A methionine sits in the middle of this site. It is long, flexible and greasy, and both helices of the binder lean on it. Around it, one long helix of the target supplies more greasy side chains and an arginine, while a neighbouring helix, a strand and some loops add polar groups and exposed backbone.

The target is gamma delta resolvase, an enzyme that cuts and rejoins DNA at specific sites. The binder is a 73-residue minibinder. Every structure and every binding outcome below is a plausible guess from a structure prediction model; nothing was measured.

Target: MRVAYVRVSTAEQNEERQLEALEHFNIERWYTEKVSGKNTNRPKLQEMLDFVREGDVVYVHDLSRLARSTKDLLSIVEQLDAKGVQLVSNKESIDTQTAAGKLMLTMKERLPNLKDRTC

Starting design: GKEEEEEIIEEKLEEFERVFDAEVREKAKSMSGKEARKFLERERKIKAKQKKFLRRLLEEYFEELEEEEAESQ

This is the structural model for those sequences.
Amino acid sequence: MRVAYVRVSTAEQNEERQLEALEHFNIERWYTEKVSGKNTNRPKLQEMLDFVREGDVVYVHDLSRLARSTKDLLSIVEQLDAKGVQLVSNKESIDTQTAAGKLMLTMKERLPNLKDRTC
Amino acid sequence: GKEEEEEIIEEKLEEFERVFDAEVREKAKSMSGKEARKFLERERKIKAKQKKFLRRLLEEYFEELEEEEAESQ
Repeated sequence: MRVAYVRVSTAEQNEERQLEALEHFNIERWYTEKVSGKNTNRPKLQEMLDFVREGDVVYVHDLSRLARSTKDLLSIVEQLDAKGVQLVSNKESIDTQTAAGKLMLTMKERLPNLKDRTC
Repeated sequence: GKEEEEEIIEEKLEEFERVFDAEVREKAKSMSGKEARKFLERERKIKAKQKKFLRRLLEEYFEELEEEEAESQ
């Protein structure tokens, strides 16, 4: 199933551009998060993560809509990868089904932990 | 330190470029010379965009690690 996650804030006026950018992917299910003020809850993200299954594809306009920090992004990507769910980001032209895209977004396993680094 | 982090970043960027270029070369094998040239030119622009994003991602990753270590001290 082709699934889209869209996150907009009351300060942003570009939700139409996100929808337009994703329209050509033939999205079958939409998860839209509306965030205002200090509210950092993302119930629609969690619903989407619980819904998707092996073989599904998640589309976002850009990766900043999916996560607000690098650690958050990598955690979400690990969850999707563990479920066999592909991630595609339109703005960055990233697709975890390609080797370059997968390397980029699964790099947590490829980065040395400075505290646990061994030669 | 910051010098070690920069070396790791450059290493990962080089690895990314090698992987990207290898995939692009493989895809281009089935194309005519004109098709391959246009494809390669488009892919160079995409690679530059992805490389810039990867550098930022790596820089933010190390910044977050340094913040966590400072807070746990």

The methionine is the target's Met104. In the starting design, the binder's Phe16 on helix 1 and Gln50, Phe53 and Leu54 on helix 2 all packed against it. Further along helix 2, Leu57, Tyr61, Glu64 and Glu68 reached the target's Thr70 and Lys71 region. Each round changed a few binder residues in the working design, and a change was kept only if the prediction improved.

### Round 1: positions 50, 53 and 64

Following Gln50→Arg, Phe53→Val and Glu64→Val, the binder was predicted to bind the target less tightly, so the working design stayed as it was. Gln50 had hydrogen-bonded to the backbone of the target's Ser93, Phe53 had filled a pocket of Leu63, Glu92, Ile94 and Met104, and Glu64 had bonded to the backbone of Thr70 and Lys71. The model placed none of the replacements reliably. Valine is smaller than phenylalanine and probably filled that pocket poorly, though the three mutations can't be separated.

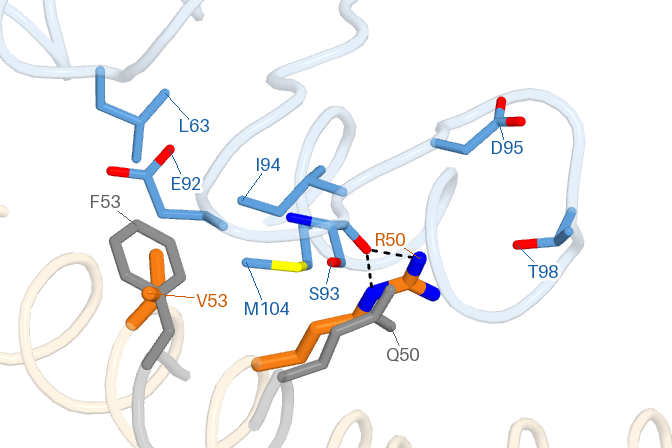
Binder mutations Gln50→Arg and Phe53→Val near target residues Leu63, Ser93, Ile94 and Met104, with the old side chains gray, the new ones orange and the target blue. Each close-up shows one of several predicted models, with close polar atoms joined by dashes; the text goes by what most predictions agree on, which may be fewer bonds.

### Round 2: positions 23 and 57

Upon Glu23→Ile and Leu57→Tyr, the complex was predicted to form less readily, and neither mutation was kept. Glu23 had hydrogen-bonded to the backbone of the target's Ala99, and Leu57 had packed on Thr70 and Met107. Neither new side chain got a trustworthy position. Isoleucine's side chain can't hydrogen-bond, which may be part of the cost.

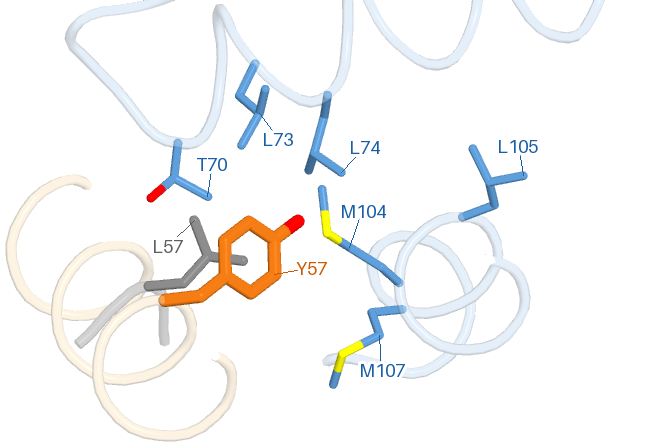
Binder mutation Leu57→Tyr beside target residues Thr70, Leu74, Met104 and Met107.

### Round 3: positions 16, 58 and 64

The complex formed by the target and the binder bearing Phe16→Leu, Leu58→Ile and Glu64→Val was predicted to be about as tight as with the working design, which was left unchanged. Leu16 still packed on the target's Ala100 and Met104, and Ile58 still met Met107 and Leu111. Val64 lost its hold on Thr70 and Lys71. The greasy swaps kept their character, which probably helped the interface absorb that loss.

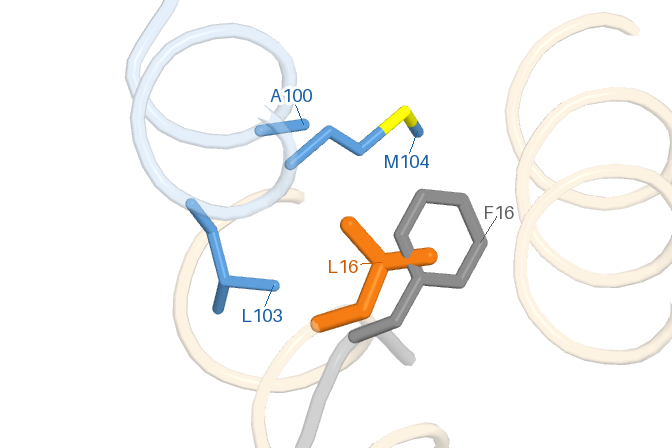
Binder mutation Phe16→Leu against target residues Ala100, Leu103 and Met104.

### Round 4: positions 16 and 50

Phe16→Lys and Gln50→Gly, applied to this binder, were predicted to yield a looser binder of the target, and the working design stood. Phe16 had packed on Ala100 and Met104, and Gln50 on Ile94 and Met104 while bonding to the backbone of Ser93. The model could not settle the new versions. A charged lysine is likely a poor match for the greasy patch that had accepted leucine, and glycine has no side chain with which to replace glutamine's contacts.

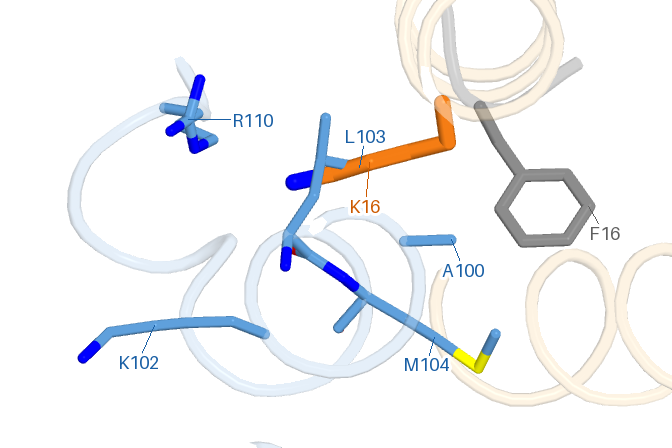
Binder mutation Phe16→Lys, laid onto the earlier design's pose, near target residues Ala100, Leu103, Met104 and Arg110.

### Round 5: positions 46, 49 and 50

As for Ile46→Leu, Lys49→Met and Gln50→Arg on this binder, the prediction was looser binding, and none was carried forward. Ile46 had only grazed the target's Ser93, but Lys49 and Gln50 had hydrogen-bonded to the backbone of Lys91 and Ser93. The new side chains had no dependable placement. Methionine could not replace lysine's hydrogen bond, a plausible part of the loss.

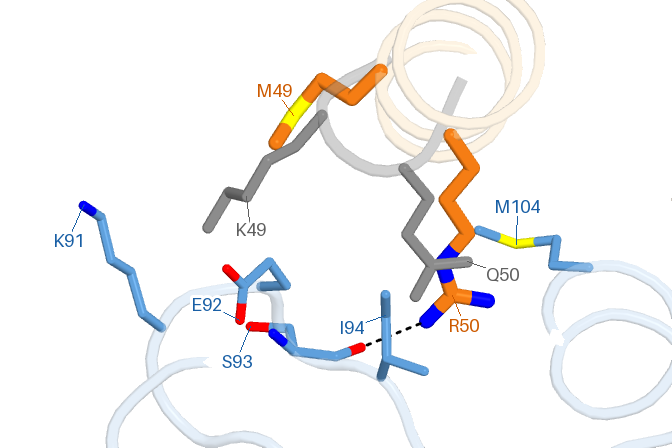
Binder mutations Gln50→Arg and Lys49→Met near target residues Lys91, Glu92, Ser93 and Ile94.

### Round 6: positions 23 and 53

Following Glu23→Arg and Phe53→Leu, the binder was predicted to bind less tightly, and the working design was retained. Glu23 had touched the target's Thr98 and Ala99 and bonded to the latter's backbone; Phe53 had packed among Leu63, Glu92, Ile94 and Met104. Both replacements were left without a clear position. Arginine reverses the charge at position 23, and leucine lacks phenylalanine's ring, so either could have contributed.

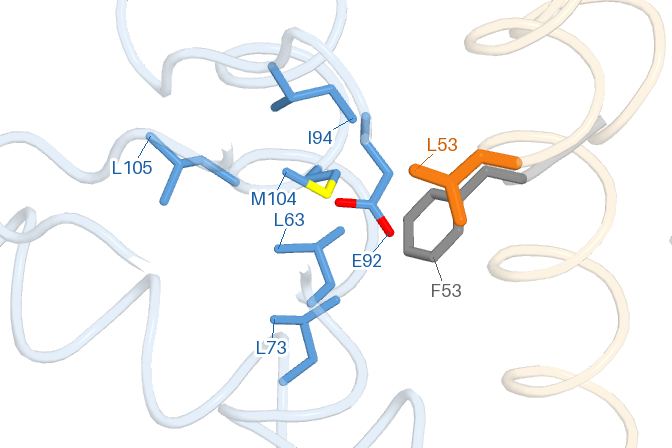
Binder mutation Phe53→Leu among target residues Leu63, Glu92, Ile94 and Met104.

### Round 7: positions 16 and 69

Upon Phe16→Leu and Glu69→Ser, the complex was predicted to form about as readily as before, and the working design did not change. Leu16 kept its contact with the target's Ala100 but exchanged Met104 for Leu103. Position 69 had no lasting contact either way. Leucine is greasy like phenylalanine, which probably explains why this patch took it again.

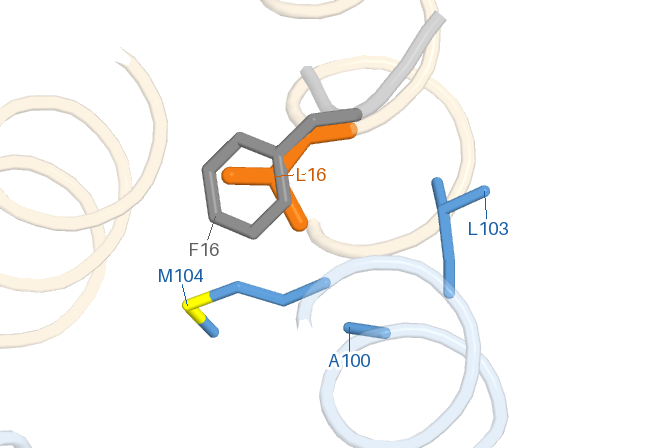
Binder mutation Phe16→Leu near target residues Ala100, Leu103 and Met104.

### Round 8: positions 23, 46 and 69

The complex formed by the target and the binder bearing Glu23→Tyr, Ile46→Ala and Glu69→Met was predicted to be looser, so all three were dropped. Glu23 had been bonded to the backbone of the target's Ala99, Ile46 had grazed Ser93, and Glu69 had touched nothing steadily. The model offered no firm position for the replacements. Tyrosine is much bulkier than glutamate and may have fitted badly beside Ala99.

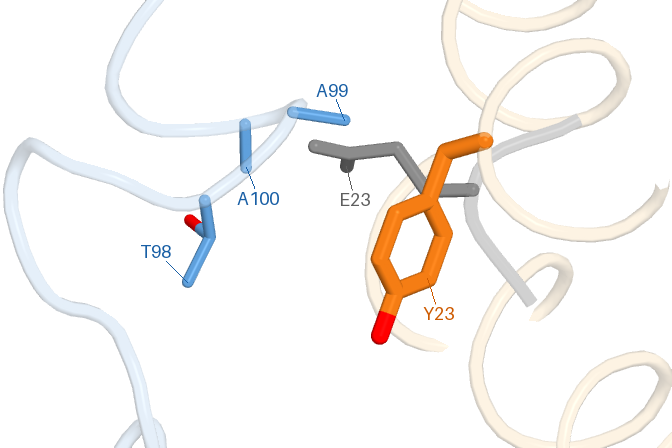
Binder mutation Glu23→Tyr near target residues Thr98, Ala99 and Ala100.

### Round 9: positions 4, 54 and 61

Glu4→Val, Leu54→Tyr and Tyr61→Leu, applied to this binder, were predicted to yield a far tighter binder of the target. All three were carried forward into a new working design. Leu61 kept the contacts Tyr61 had made with the target's Thr70, Leu74 and Leu111. Tyr54 held Met104 but gave up Met107, and Val4 still only brushed Arg117. Nearby, Phe53 moved from Met104 to Leu105. These contacts don't explain so large a gain, nor which mutation earned it.

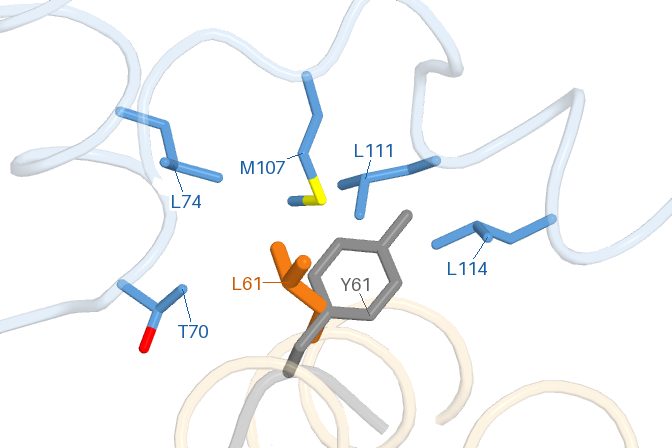
Binder mutation Tyr61→Leu against target residues Thr70, Leu74 and Leu111.

### Round 10: positions 61, 64 and 65

As for Leu61→Met, Glu64→Tyr and Leu65→Ala on this binder, looser binding was predicted, and the working design from round 9 remained. Met61 kept the target's Leu111 but lost Thr70 and Leu74. Tyr64 bonded to Lys71 but no longer to the backbone there, and Ala65 slipped off Leu111. Glu68's salt bridge with Lys71 also vanished. Alanine's small size probably accounts for the lost contact at position 65.

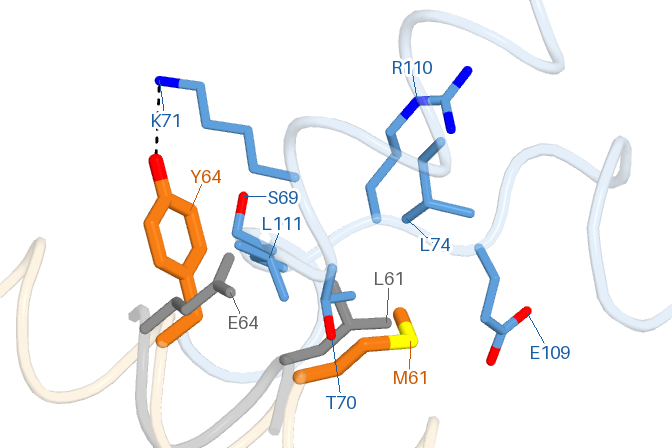
Binder mutations Leu61→Met and Glu64→Tyr near target residues Thr70, Lys71, Leu74 and Leu111.

### Round 11: positions 54 and 68

Following Tyr54→Trp and Glu68→Ala, the binder was predicted to bind far less tightly, and neither mutation was kept. Trp54 stayed on the target's Met104 and even added Ile94, but Gln50 lost its packing on Met104 and Phe53 its contact with Leu105. Ala68 carries no charge, so the salt bridge with Lys71 was gone. That loss probably hurt, though tryptophan's bulk may have mattered too.

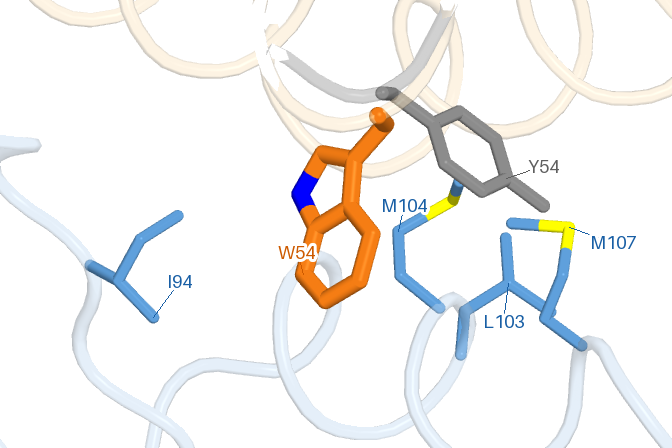
Binder mutation Tyr54→Trp near target residues Ile94, Leu103, Met104 and Met107.

### Round 12: positions 53, 54 and 61

Upon Phe53→Tyr, Tyr54→Ile and Leu61→Ala, the complex was predicted to form far less readily, and the working design held. Tyr53 kept most of its pocket, trading the target's Leu105 for Leu73. Ile54 left Met104 for Ala100 and Leu103. Ala61 lost Leu74 and only grazed Thr70 and Leu111, probably because its side chain is so short. Several helix 1 contacts shifted as well.

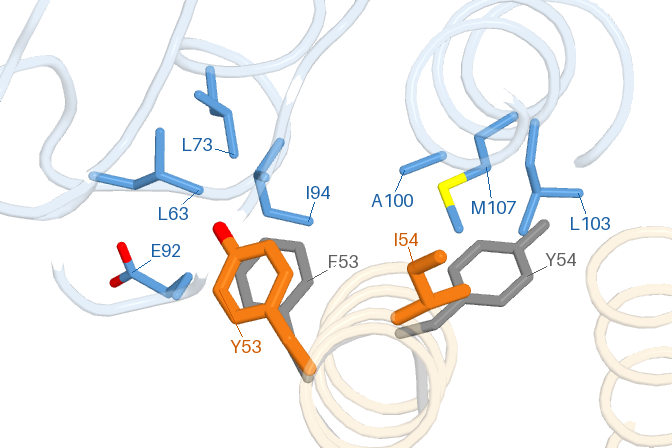
Binder mutations Phe53→Tyr and Tyr54→Ile among target residues Leu63, Leu73, Ile94, Ala100 and Leu103.

### Round 13: positions 19 and 20

The complex formed by the target and the binder bearing Val19→Tyr and Phe20→Val was predicted to be far looser than with the working design, which stayed in place. Tyr19 kept the target's Leu103 but lost Ala99, while Val20 merely grazed Ala100, where Phe20 had packed. Contacts from Glu23, Ile46 and Gln50 fell away too. Swapping a small side chain for a large one, and a large one for a small one, probably upset the fit along helix 1.

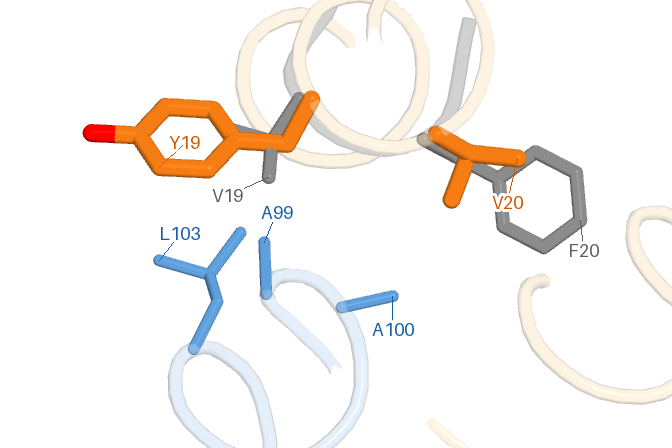
Binder mutations Val19→Tyr and Phe20→Val against target residues Ala99, Ala100 and Leu103.

### Round 14: positions 46 and 54

Ile46→His and Tyr54→Ile, applied to this binder, were predicted to yield a far looser binder of the target, and neither was carried forward. His46 lost the packing on the target's Ser93. Ile54 again moved from Met104 to Ala100 and Leu103, and Phe16 also let go of Met104. Histidine is more polar than isoleucine and may suit this spot less well, but the pair can't be divided here.

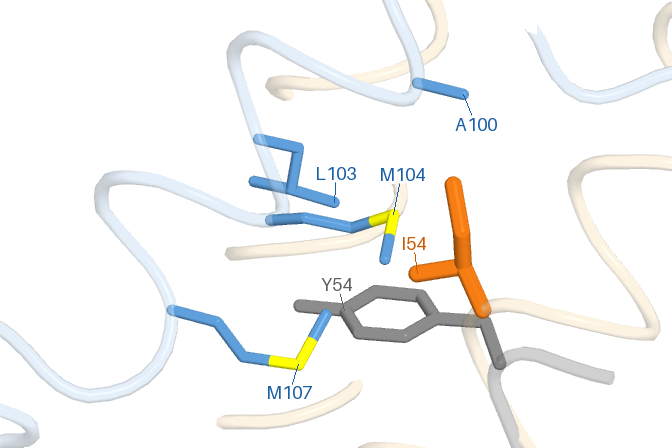
Binder mutation Tyr54→Ile near target residues Ala100, Leu103, Met104 and Met107.

### Round 15: positions 19 and 54

As for Val19→Leu and Tyr54→Ile on this binder, the prediction was binding about equal to the working design, which was kept. The binder shifted its position on the target. Leu19 held Ala99 but not Leu103, while Ile54 took up Ala100 and Leu103 in place of Met104. Both new residues are greasy, which likely let the surface re-pack. Isoleucine at 54 was therefore tolerable in this company, which points some suspicion at its partners in rounds 12 and 14.

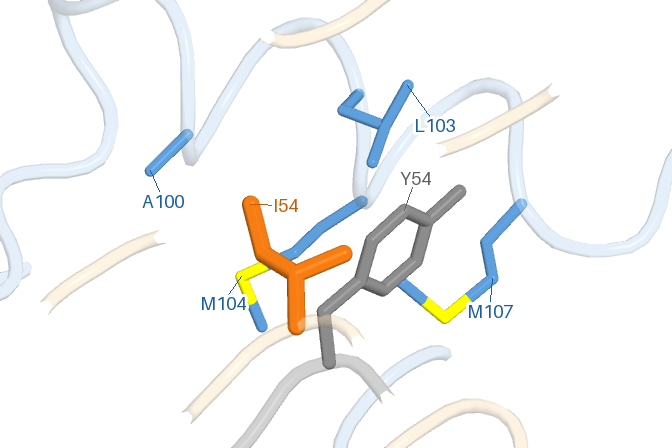
Binder mutation Tyr54→Ile beside target residues Ala100, Leu103, Met104 and Met107.

### Round 16: positions 53 and 65

Following Phe53→Tyr and Leu65→Phe, the binder was predicted to bind about as tightly as the working design, which went on unaltered. Tyr53 still packed on the target's Leu63, Glu92 and Ile94, losing only Leu105, and Phe65 stayed on Leu111. Tyrosine keeps the aromatic ring, a likely reason the pocket accepted it.

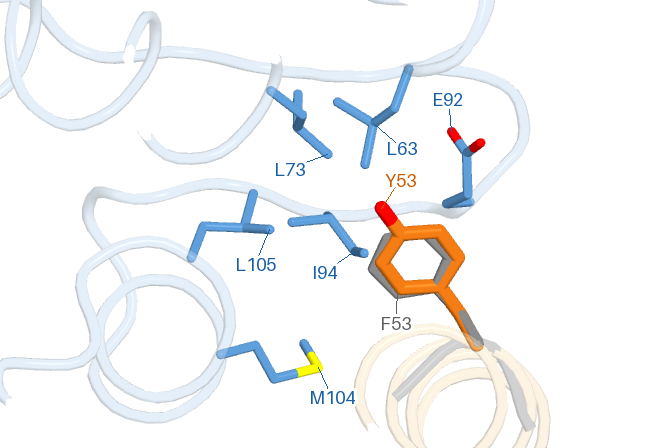
Binder mutation Phe53→Tyr among target residues Leu63, Glu92, Ile94 and Leu105.

### Round 17: positions 12 and 57

Upon Lys12→Gln and Leu57→Met, the complex was predicted to form more readily, and both mutations joined the working design. Lys12 had only grazed the target's Glu109; Gln12 hydrogen-bonded to Arg110, as Tyr54 now did too. Met57 kept Thr70 and added Leu74 and Met107. Uncharged glutamine probably sits more comfortably than lysine beside a positive arginine, but the two mutations share the credit.

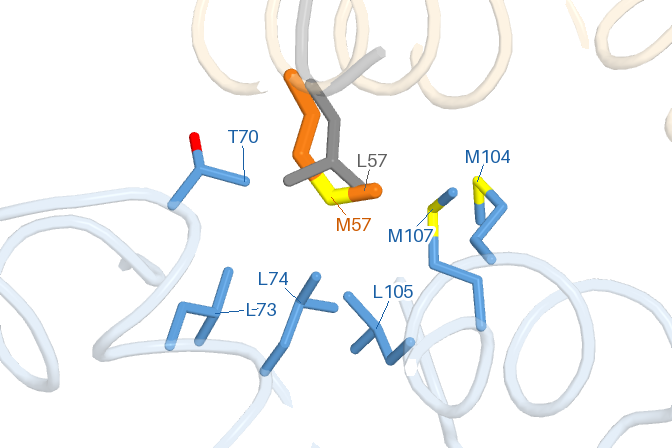
Binder mutation Leu57→Met near target residues Thr70, Leu74, Met104 and Met107.

### Round 18: positions 11, 61 and 64

The complex formed by the target and the binder bearing Glu11→Arg, Leu61→Lys and Glu64→Gln was predicted to be far looser, and the working design from round 17 stayed. Arg11 lost the salt bridge with the target's Arg117, Lys61 kept only Met107 of its greasy neighbours, and Gln64 dropped its bonds to the backbone of Thr70 and Lys71. Placing a positive charge opposite Arg117 was probably unfavourable.

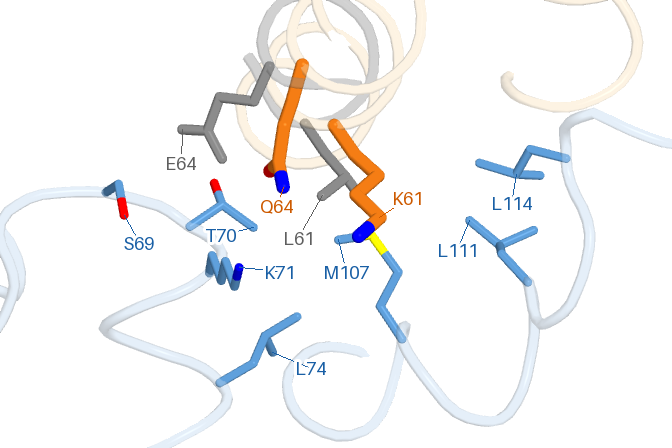
Binder mutations Leu61→Lys and Glu64→Gln near target residues Thr70, Lys71, Leu74 and Met107.

### Round 19: positions 20 and 69

Phe20→Val and Glu69→Leu, applied to this binder, were predicted to yield a looser binder of the target, so neither was kept. Val20 again only grazed the target's Ala100, and Leu69 lost a faint touch on Cys119. Val19, Ile46 and Lys49 each lost a contact as well. Valine is probably too small to replace phenylalanine's packing.

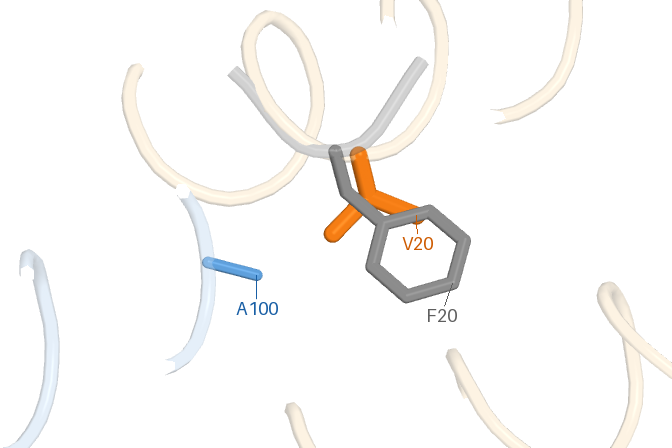
Binder mutation Phe20→Val against target residue Ala100.

### The final design

The best design by prediction was the working design from round 17. It carries Glu4→Val, Lys12→Gln, Leu54→Tyr, Leu57→Met and Tyr61→Leu, and was predicted to bind far more tightly than the starting design.

Final design: GKEVEEEIIEEQLEEFERVFDAEVREKAKSMSGKEARKFLERERKIKAKQKKFYRRMLEELFEELEEEEAESQ

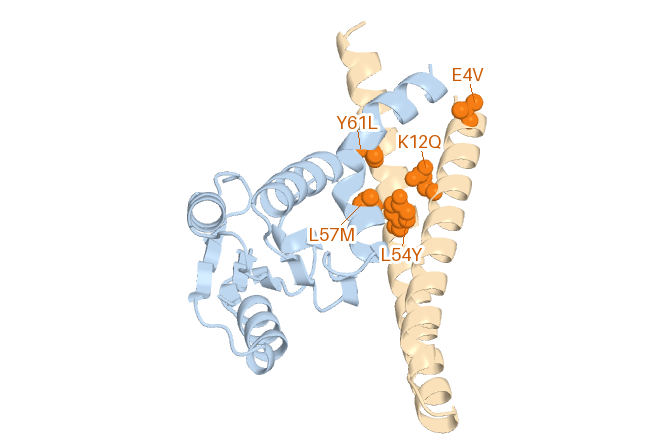
The whole final complex, with the target pale blue, the binder pale orange and the side chains that differ from the start shown as orange spheres.

### What this target wants from a binder

The predictions favor a greasy core around the target's Met104, with polar groups at its edges. On helix 1, position 16 wants a greasy side chain: phenylalanine and leucine both served, while lysine appeared only in a losing round. Phenylalanine looks best at 20, since valine lost its packing on Ala100 both times. Position 19 accepted leucine, but not tyrosine in the one pairing tried.

On helix 2, position 53 favors an aromatic ring against Leu63 and Ile94. Tyrosine held up in one round, whereas valine and leucine came only with losses. Position 61 favors leucine; methionine, alanine and lysine all gave up contacts in losing rounds. Methionine at 57 and tyrosine at 54 arrived with gains, although isoleucine at 54 once did as well.

Around that core, the predictions favor Glu23 and Gln50, which bond to the backbone of Ala99 and Ser93; every replacement tried at either position came with a loss. Glutamine at 12 suits Arg110. Negative charge at 11 and 68 matches Arg117 and Lys71. Glu64 bonds to the backbone near Lys71, but is less clearly essential, since valine there was once tolerated.

What to avoid, then, is lysine in the greasy core, positive charge facing Arg117, and small side chains where large ones fill a pocket. Most mutations were tested in company, so these are leanings, and single changes would be the way to sharpen them.